# A minibinder for Paenibacillus nucleoside 2-deoxyribosyltransferase

Target sequence: MLNVVVLGFAMEPLEGFPDIVWASHDSSTASDLSNREYALIIEKVIMQADAVLVNLDVDALTSTEVVIMHHAYIHKKPIMGVGFREKEPVIEEMVSKRVVDLDAAVVHMRTHYTVISSG

Starting binder sequence: SNLKKKALSFLKLVYSKKDNEEIDAEEIYREIREILNIIDEEAKDGKLSKTETFKILKAILEFVQKIRKNRSVKAIKKAAKELVESILEVLENQ

Modelled complex:
């Protein structure tokens, strides 16, 4: 079963693929919990992920989304992008594969990221 | 277990404050119950799988985001932090 961190997608389309465990973040809000603790939770989520899926058909990614991508990148987690809008070179460097839509992303991840990790 | 006692104590606090707060106490109850169910049902063999751990971490992330809303009282936020730390400690001991 795939564990995927998802950036820039509403949860409703993701419900069509219940065999994948989707984790999304919401960067809104102030809180008594420190930003350090939130960042540690996100880092733990990324470490248990098989891949990151990011919606690149947006005007801009949030700072938190870019940080999440960077964490995944340095920990060698594959980052798949949906859409072909031009992005900053730093973002494009972190994306390992681009596909046309969510369905194509799911097919690619099922084919390339679920193999052999039984156990 | 000690985790279930902390979860119950937290939920009592949330329900005691629900009329004075913009908190959906039933949604928080469901989220915490889901975390506890994963820990109880899937840890029968003495450890959690990677996917079970990921599901718990996902649920923690969603829970924290709800508690970070501006309208929660400080006592609820402190108790939520303590509950999250207890869950993370259980995960670390796996």
């Amino acid at each position: 079963m795939l564990n995927v961190v998802v950036l820039g997608f509403a949860m409703e389309p993701l419900e069509g693929f219940p065999d994948i465990v989707w984790a999304s973040h919401d960067s809104s809000t102030a809180s008594d919990l420190s930003n350090r603790e939130y960042a540690l939770i996100i880092e733990k989520v990324i470490m248990q992920a098989d891949a990151v899926l990011v919606n690149l058909d947006v005007d801009a990614l949030t700072s938190t989304e870019v940080v999440i991508m960077h964490h995944a990148y340095i920990h060698k987690k594959p980052i798949m992008g949906v859409g072909f809008r031009e992005k900053e070179p730093v973002i494009e460097e972190m994306v390992s594969k681009r596909v046309v839509d969510l369905d194509a992303a799911v097919v690619h991840m099922r084919t390339h990221y679920t193999v052999i990790s039984s156990g | 277990s000690n985790l279930k006692k902390k979860a119950l104590s937290f939920l009592k606090l949330v329900y005691s404050k629900k009329d004075n707060e913009e908190i959906d106490a039933e949604e928080i109850y469901r989220e915490i119950r889901e975390i506890l169910n994963i820990i109880d049902e899937e840890a029968k063999d003495g450890k959690l799988s990677k996917t079970e751990t990921f599901k718990i971490l996902k649920a923690i992330l969603e829970f924290v985001q709800k508690i970070r809303k501006n309208r929660s009282v400080k006592a609820i936020k402190k108790a939520a932090k303590e509950l999250v730390e207890s869950i993370l400690e259980v995960l670390e001991n796996q």

All structures and outcomes here are computed predictions, and none has been checked by experiment.

## Trial 1: K50S/K58V

Both mutations are in binder helix 3. K50 rests against target Q48 and forms a salt bridge with target D50, while sitting near the like charge of target K77. K58 lies on target W22 and A23 and hydrogen-bonds to the W22 backbone.

The variant scores about level with the starting design, which remains the current lead. S50 trades the salt bridge for hydrogen bonds to Q48, and V58 touches only A23. The new bonds and the relief of repulsion from K77 may offset the losses.

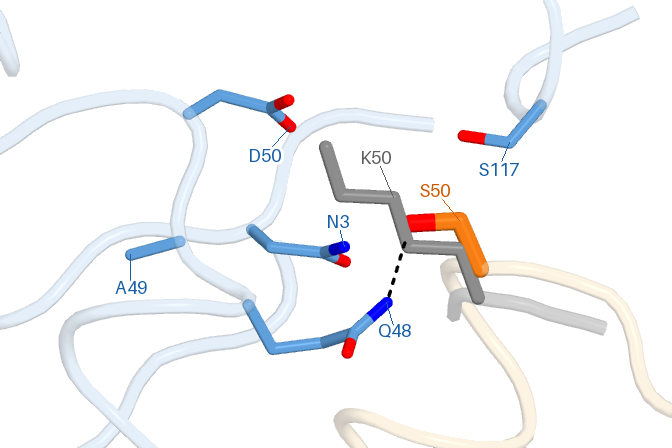
K50S near target N3, Q48, A49 and D50, with the old side chain in gray, the new one in orange and target residues in blue. Each close-up shows one of several predicted models, with close polar atoms joined by dashes; some don't hold up in repeat predictions, and the text doesn't count them.

## Trial 2: F54V/E85S

Binder F54, in helix 3, fills a largely nonpolar pocket lined by target N3, V4, V5, V21, A23, V45, Q48 and A49. E85, in helix 4, sits near the like charge of target E37.

Predicted affinity decreases sharply, and the pair is dropped. The binder can no longer be placed on the target with confidence. Valine is probably too small for the pocket, a likelier cause than the removal of a repulsive charge, although the mutations are not tested separately.

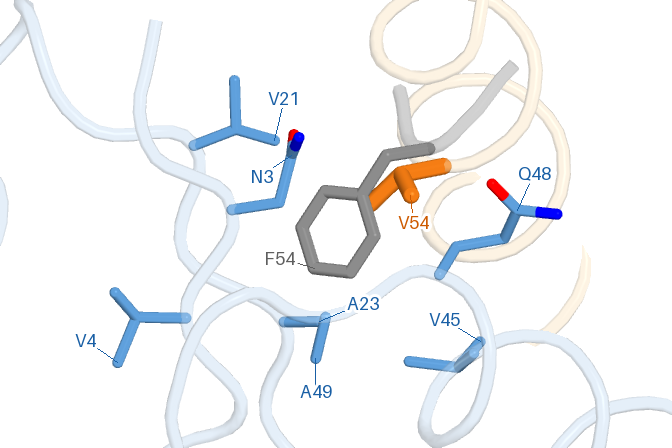
F54V among target N3, V4, V21, A23, V45, Q48 and A49.

## Trial 3: E92L

E92, near the end of binder helix 4, makes a salt bridge with target K44.

Predicted affinity is essentially unchanged, so the current lead keeps E92. The leucine only grazes K44. This salt bridge appears dispensable, as is common for charge pairs that compete with water at the edge of an interface.

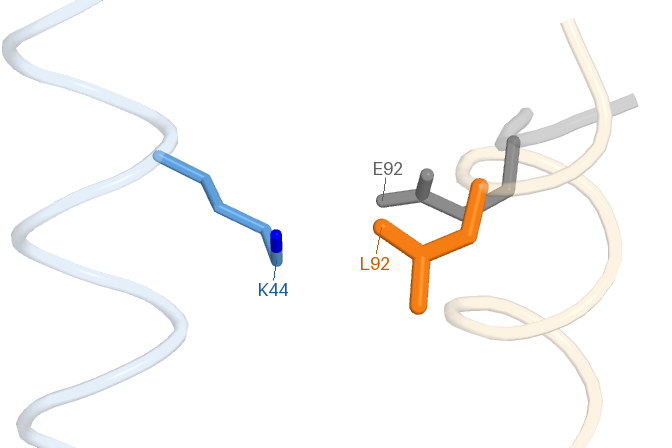
E92L beside target K44.

## Trial 4: F54L/K55V

This trial changes the binder's pocket residue F54 together with its neighbor K55, which leans on target V21.

The variant scores far below the current lead and is discarded. No reliable bound arrangement emerges. Leucine is hydrophobic, but its branched shape may be a poor substitute for a flat ring. Valine at 55 could add to the damage, since β-branched residues are less comfortable in helices.

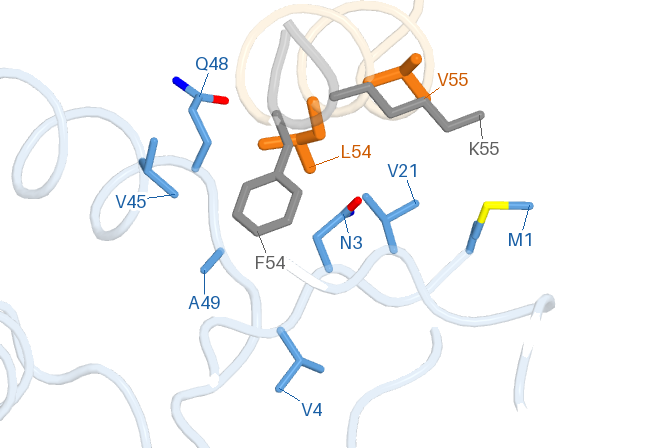
F54L/K55V with target M1, N3, V4, V21, V45, Q48 and A49.

## Trial 5: F54M/K58I

These mutations replace two binder residues that meet at target A23: F54 in the pocket, and K58 with its hydrogen bond to the target W22 backbone.

Predicted affinity decreases, and neither is kept. M54 reaches target N3, A23, V45, Q48 and A49 but misses V4, V5 and V21, while I58 touches only A23. Farther along the helix, binder Q65 loses its packing against target D26 and Y38. A thinner grip on the target's strands is a plausible cause, and either mutation could contribute.

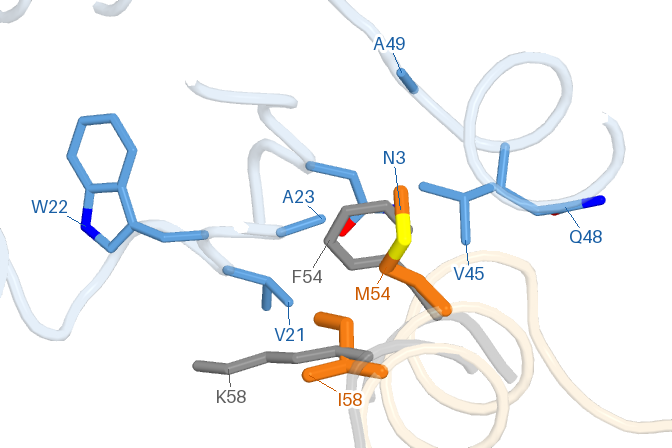
F54M/K58I with target N3, V21, W22, A23, V45, Q48 and A49.

## Trial 6: F54H/K74R/V84I

Alongside the pocket residue F54, two residues of binder helix 4 change. K74 just brushes target D32, and V84 just brushes target I41.

The result scores on a par with the current lead, which stays in place. H54 packs against target N3, V21, Q48 and A49 and hydrogen-bonds to the V21 backbone, while R74 and I84 make no lasting contact. Target E37 switches its salt bridge from binder K81 to binder R33. Histidine's flat ring and added hydrogen bond may compensate for its less complete filling of the pocket.

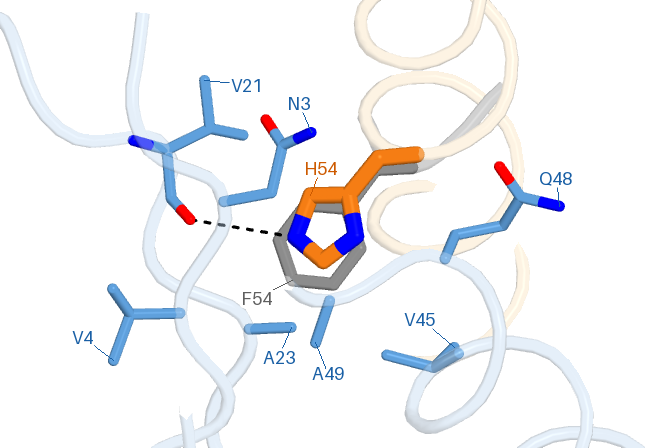
F54H among target N3, V4, V21, A23, V45, Q48 and A49.

## Trial 7: Q65W

Q65, in binder helix 3, lies against target D26 and Y38 and hydrogen-bonds to Y38.

There is no appreciable change in predicted affinity, and Q65 is retained. Tryptophan spreads over target D26, T29, S31 and Y38, but the hydrogen bond disappears and binder R68 stops packing on Y38. This polar patch seems to have room for a large ring without rewarding it.

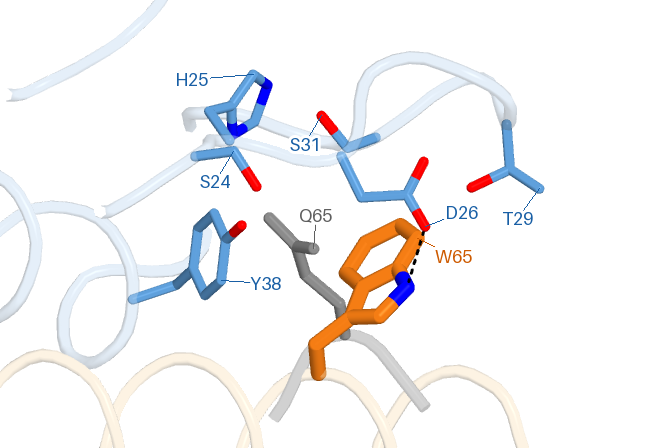
Q65W with target S24, H25, D26, T29, S31 and Y38.

## Trial 8: L57I/E92R

Binder L57, in helix 3, sits against K44, V45 and Q48 of a target helix. Binder E92 pairs with that same K44.

This combination scores below the current lead and is set aside. I57 keeps K44 and V45 but loses Q48, and R92 has no stable target contact. Since E92L gives up the salt bridge at no evident cost, the likelier causes are isoleucine's different shape or the positive charge brought toward K44.

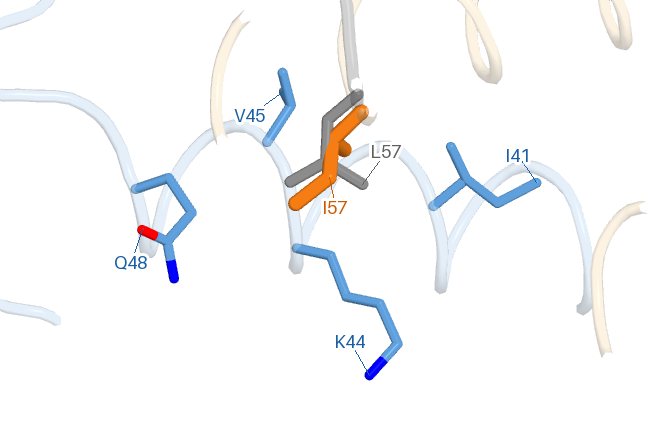
L57I against target I41, K44, V45 and Q48.

## Trial 9: T53K/V73A

T53, in binder helix 3, touches target Q48. V73, in helix 4, has no persistent contact with the target.

Predicted affinity increases, and this variant becomes the current lead. K53 still rests on Q48 and A73 stays clear of the target, so the contacts do not explain the gain. Both mutations replace β-branched residues with better helix formers, which might steady the binder.

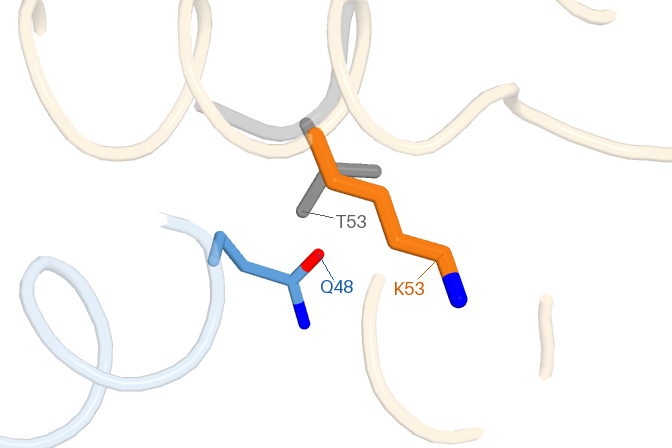
T53K beside target Q48.

## Trial 10: L83A

L83 belongs to binder helix 4 and makes no regular contact with the target.

The mutant scores far above the current lead and takes its place. A83 does not touch the target either, but contacts shift elsewhere. In binder helix 2, Y29 gains packing against target S34 and E37, and R33 forms a salt bridge with E37. In helix 4, K81 releases E37, and E85 no longer sits near its like charge.

The smaller side chain may let the helices settle differently against the target. A similar exchange at E37 brings no net gain in trial 6, however, so it may not be the whole explanation.

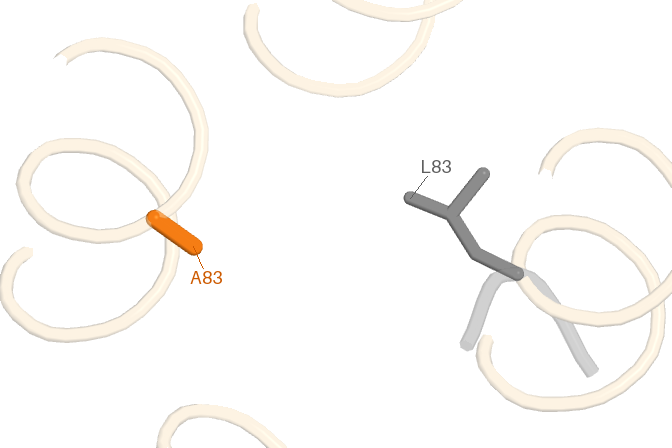
L83A, with the old binder laid onto the new pose and no target residue close enough to be drawn.

## Trial 11: Y29F/I60L

Binder Y29 now lies against target L33, S34 and E37. Binder I60, in helix 3, packs against target I41.

The pair scores about the same as the current lead and is not adopted. F29 keeps the tyrosine's contacts, suggesting that the ring matters more than the hydroxyl. L60 has only a glancing contact with I41, but binder L36 now reaches that residue and may make up the difference.

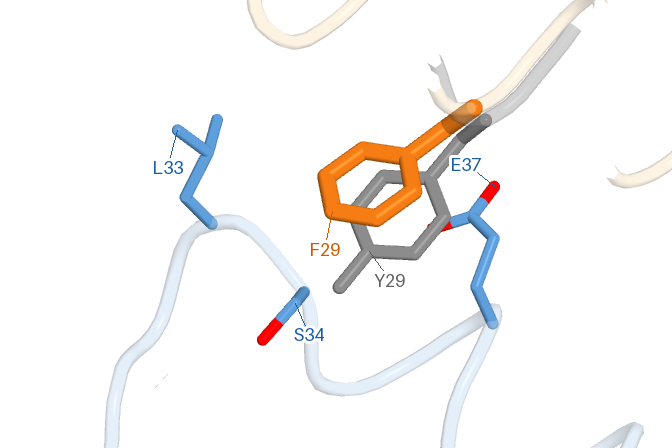
Y29F with target L33, S34 and E37.

## Trial 12: K58L

Binder K58, which covers target W22 and A23 and hydrogen-bonds to the W22 backbone, is changed on its own.

Predicted affinity decreases, so the lysine stays. L58 touches only A23. In addition, binder F54 loses target V4, and binder Q65 loses a hydrogen bond to the target S24 backbone. Lysine's reach and polar tip probably help seat helix 3 along this strand. K58V also gives up the W22 bond without a net penalty, so the cost may depend on the replacement or may be masked there by K50S.

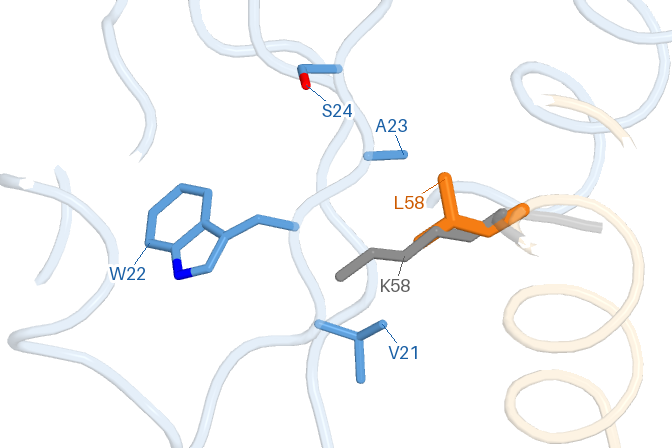
K58L with target V21, W22, A23 and S24.

## Trial 13: K55M

Binder K55 touches target V21, next to the pocket.

Predicted affinity holds steady, and the current lead is unchanged. M55 makes the same contact, which suggests that a long, unbranched side chain is sufficient here and the charge matters little.

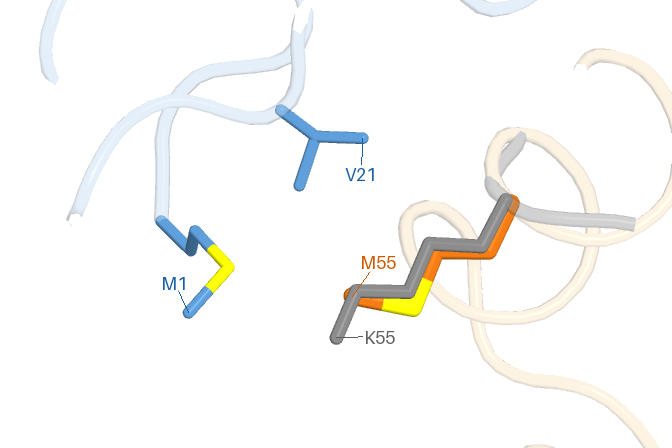
K55M with target M1 and V21.

## Trial 14: I28V/Y29F/K53T

In binder helix 2, I28 has no consistent target contact, while Y29 rests on target L33, S34 and E37. K53T restores the original threonine at a position touching target Q48.

The variant scores above the current lead and replaces it. V28 stays off the target, F29 keeps S34 and E37 but not L33, and T53 still touches Q48. These contacts offer no clear reason for the gain. I28V might adjust packing within the binder, but no variant isolates it. Lysine at 53 is evidently not required in this background.

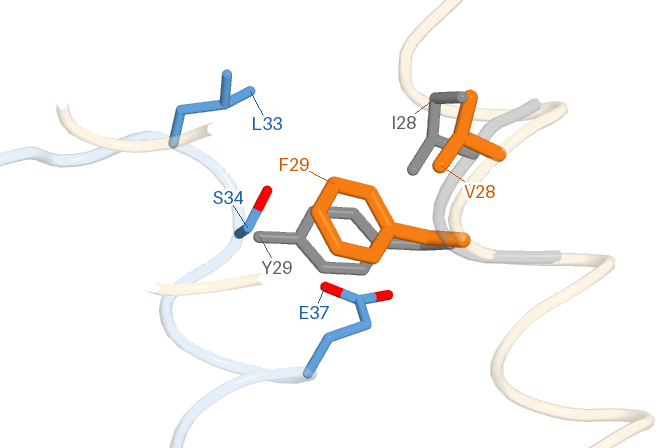
Y29F/I28V with target L33, S34 and E37.

## Trial 15: T53W/F54W

Binder T53 touches target Q48, and the adjacent F54 occupies the pocket.

Predicted affinity decreases steeply, and both mutations are rejected. W54 keeps all of phenylalanine's partners and adds a hydrogen bond to the target V21 backbone. W53 has no steady target contact, and binder K50 and L36 lose their packing on target Q48 and L40, respectively. Neighboring tryptophans may be too bulky for the helix to sit well, though the contacts do not show which is responsible.

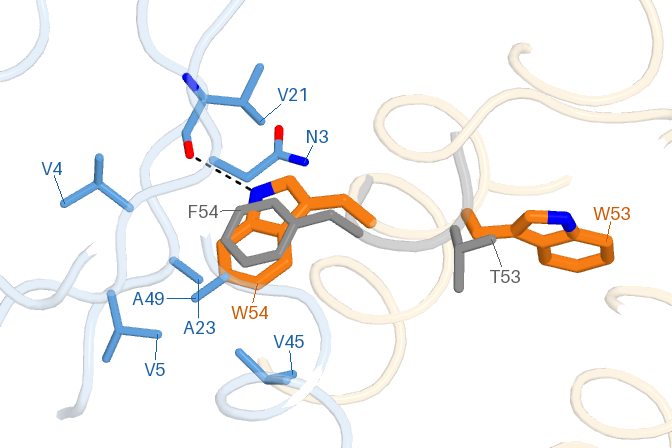
F54W/T53W with target N3, V4, V5, V21, A23, V45 and A49.

## Trial 16: L36E/F54V/K55D

L36, in binder helix 2, packs against target L40 and K44. Binder F54 fills the pocket, and K55 touches target V21.

The variant scores far below the current lead and is not carried forward. As with the earlier F54V variant, no trustworthy complex is predicted. An underfilled pocket is the likely common cause, and placing acidic groups near the nonpolar L40 and V21 may compound it.

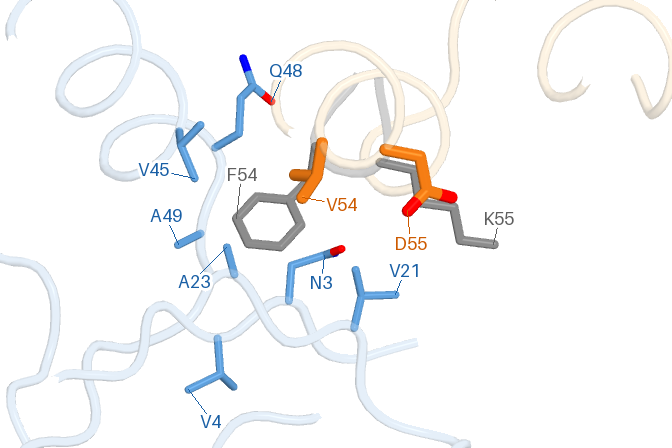
F54V/K55D with target N3, V4, V21, A23, V45, Q48 and A49.

## Final design

The best design is the one from trial 14. It carries I28V/Y29F/V73A/L83A, scores far above the starting binder and has a confidently predicted interface.

Final sequence: SNLKKKALSFLKLVYSKKDNEEIDAEEVFREIREILNIIDEEAKDGKLSKTETFKILKAILEFVQKIRKNRSAKAIKKAAKEAVESILEVLENQ

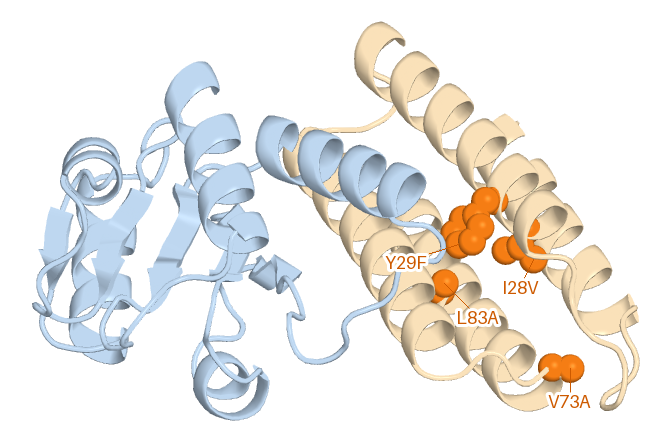
The final complex, with the target in pale blue, the binder in pale orange and side chains that differ from the start as orange spheres.

## What the predictions favor

Binder helix 3 carries most of the interface. The predictions favor a flat ring of moderate size at position 54, in the pocket between the target's strands and its V45–Q48 helix. Phenylalanine is retained, and histidine is tolerated in one combination. Variants with valine, leucine, methionine or tryptophan there all score lower, though each carries other mutations.

Nonpolar L57, I60, L61 and V64 cover the target helix from Y38 to V45. Along the neighboring strand and loop, the modelled interface uses long polar side chains: K58 bonds to target W22, Q65 to S24 and Y38, R68 to L33 and N35, and K69 pairs with D26. Binder helix 2 adds a ring at 29 and a positive R33 by target E37, a nonpolar L36 against L40, and a negative D40 by K44.

Positions 55, 65 and 92 each accept a hydrophobic replacement without benefit. The largest predicted gain comes from alanine at 83, away from the target, so the binder's own packing deserves attention. The predictions argue against aliphatic residues at 54, leucine at 58, paired tryptophans at 53 and 54, and the L57I/E92R combination.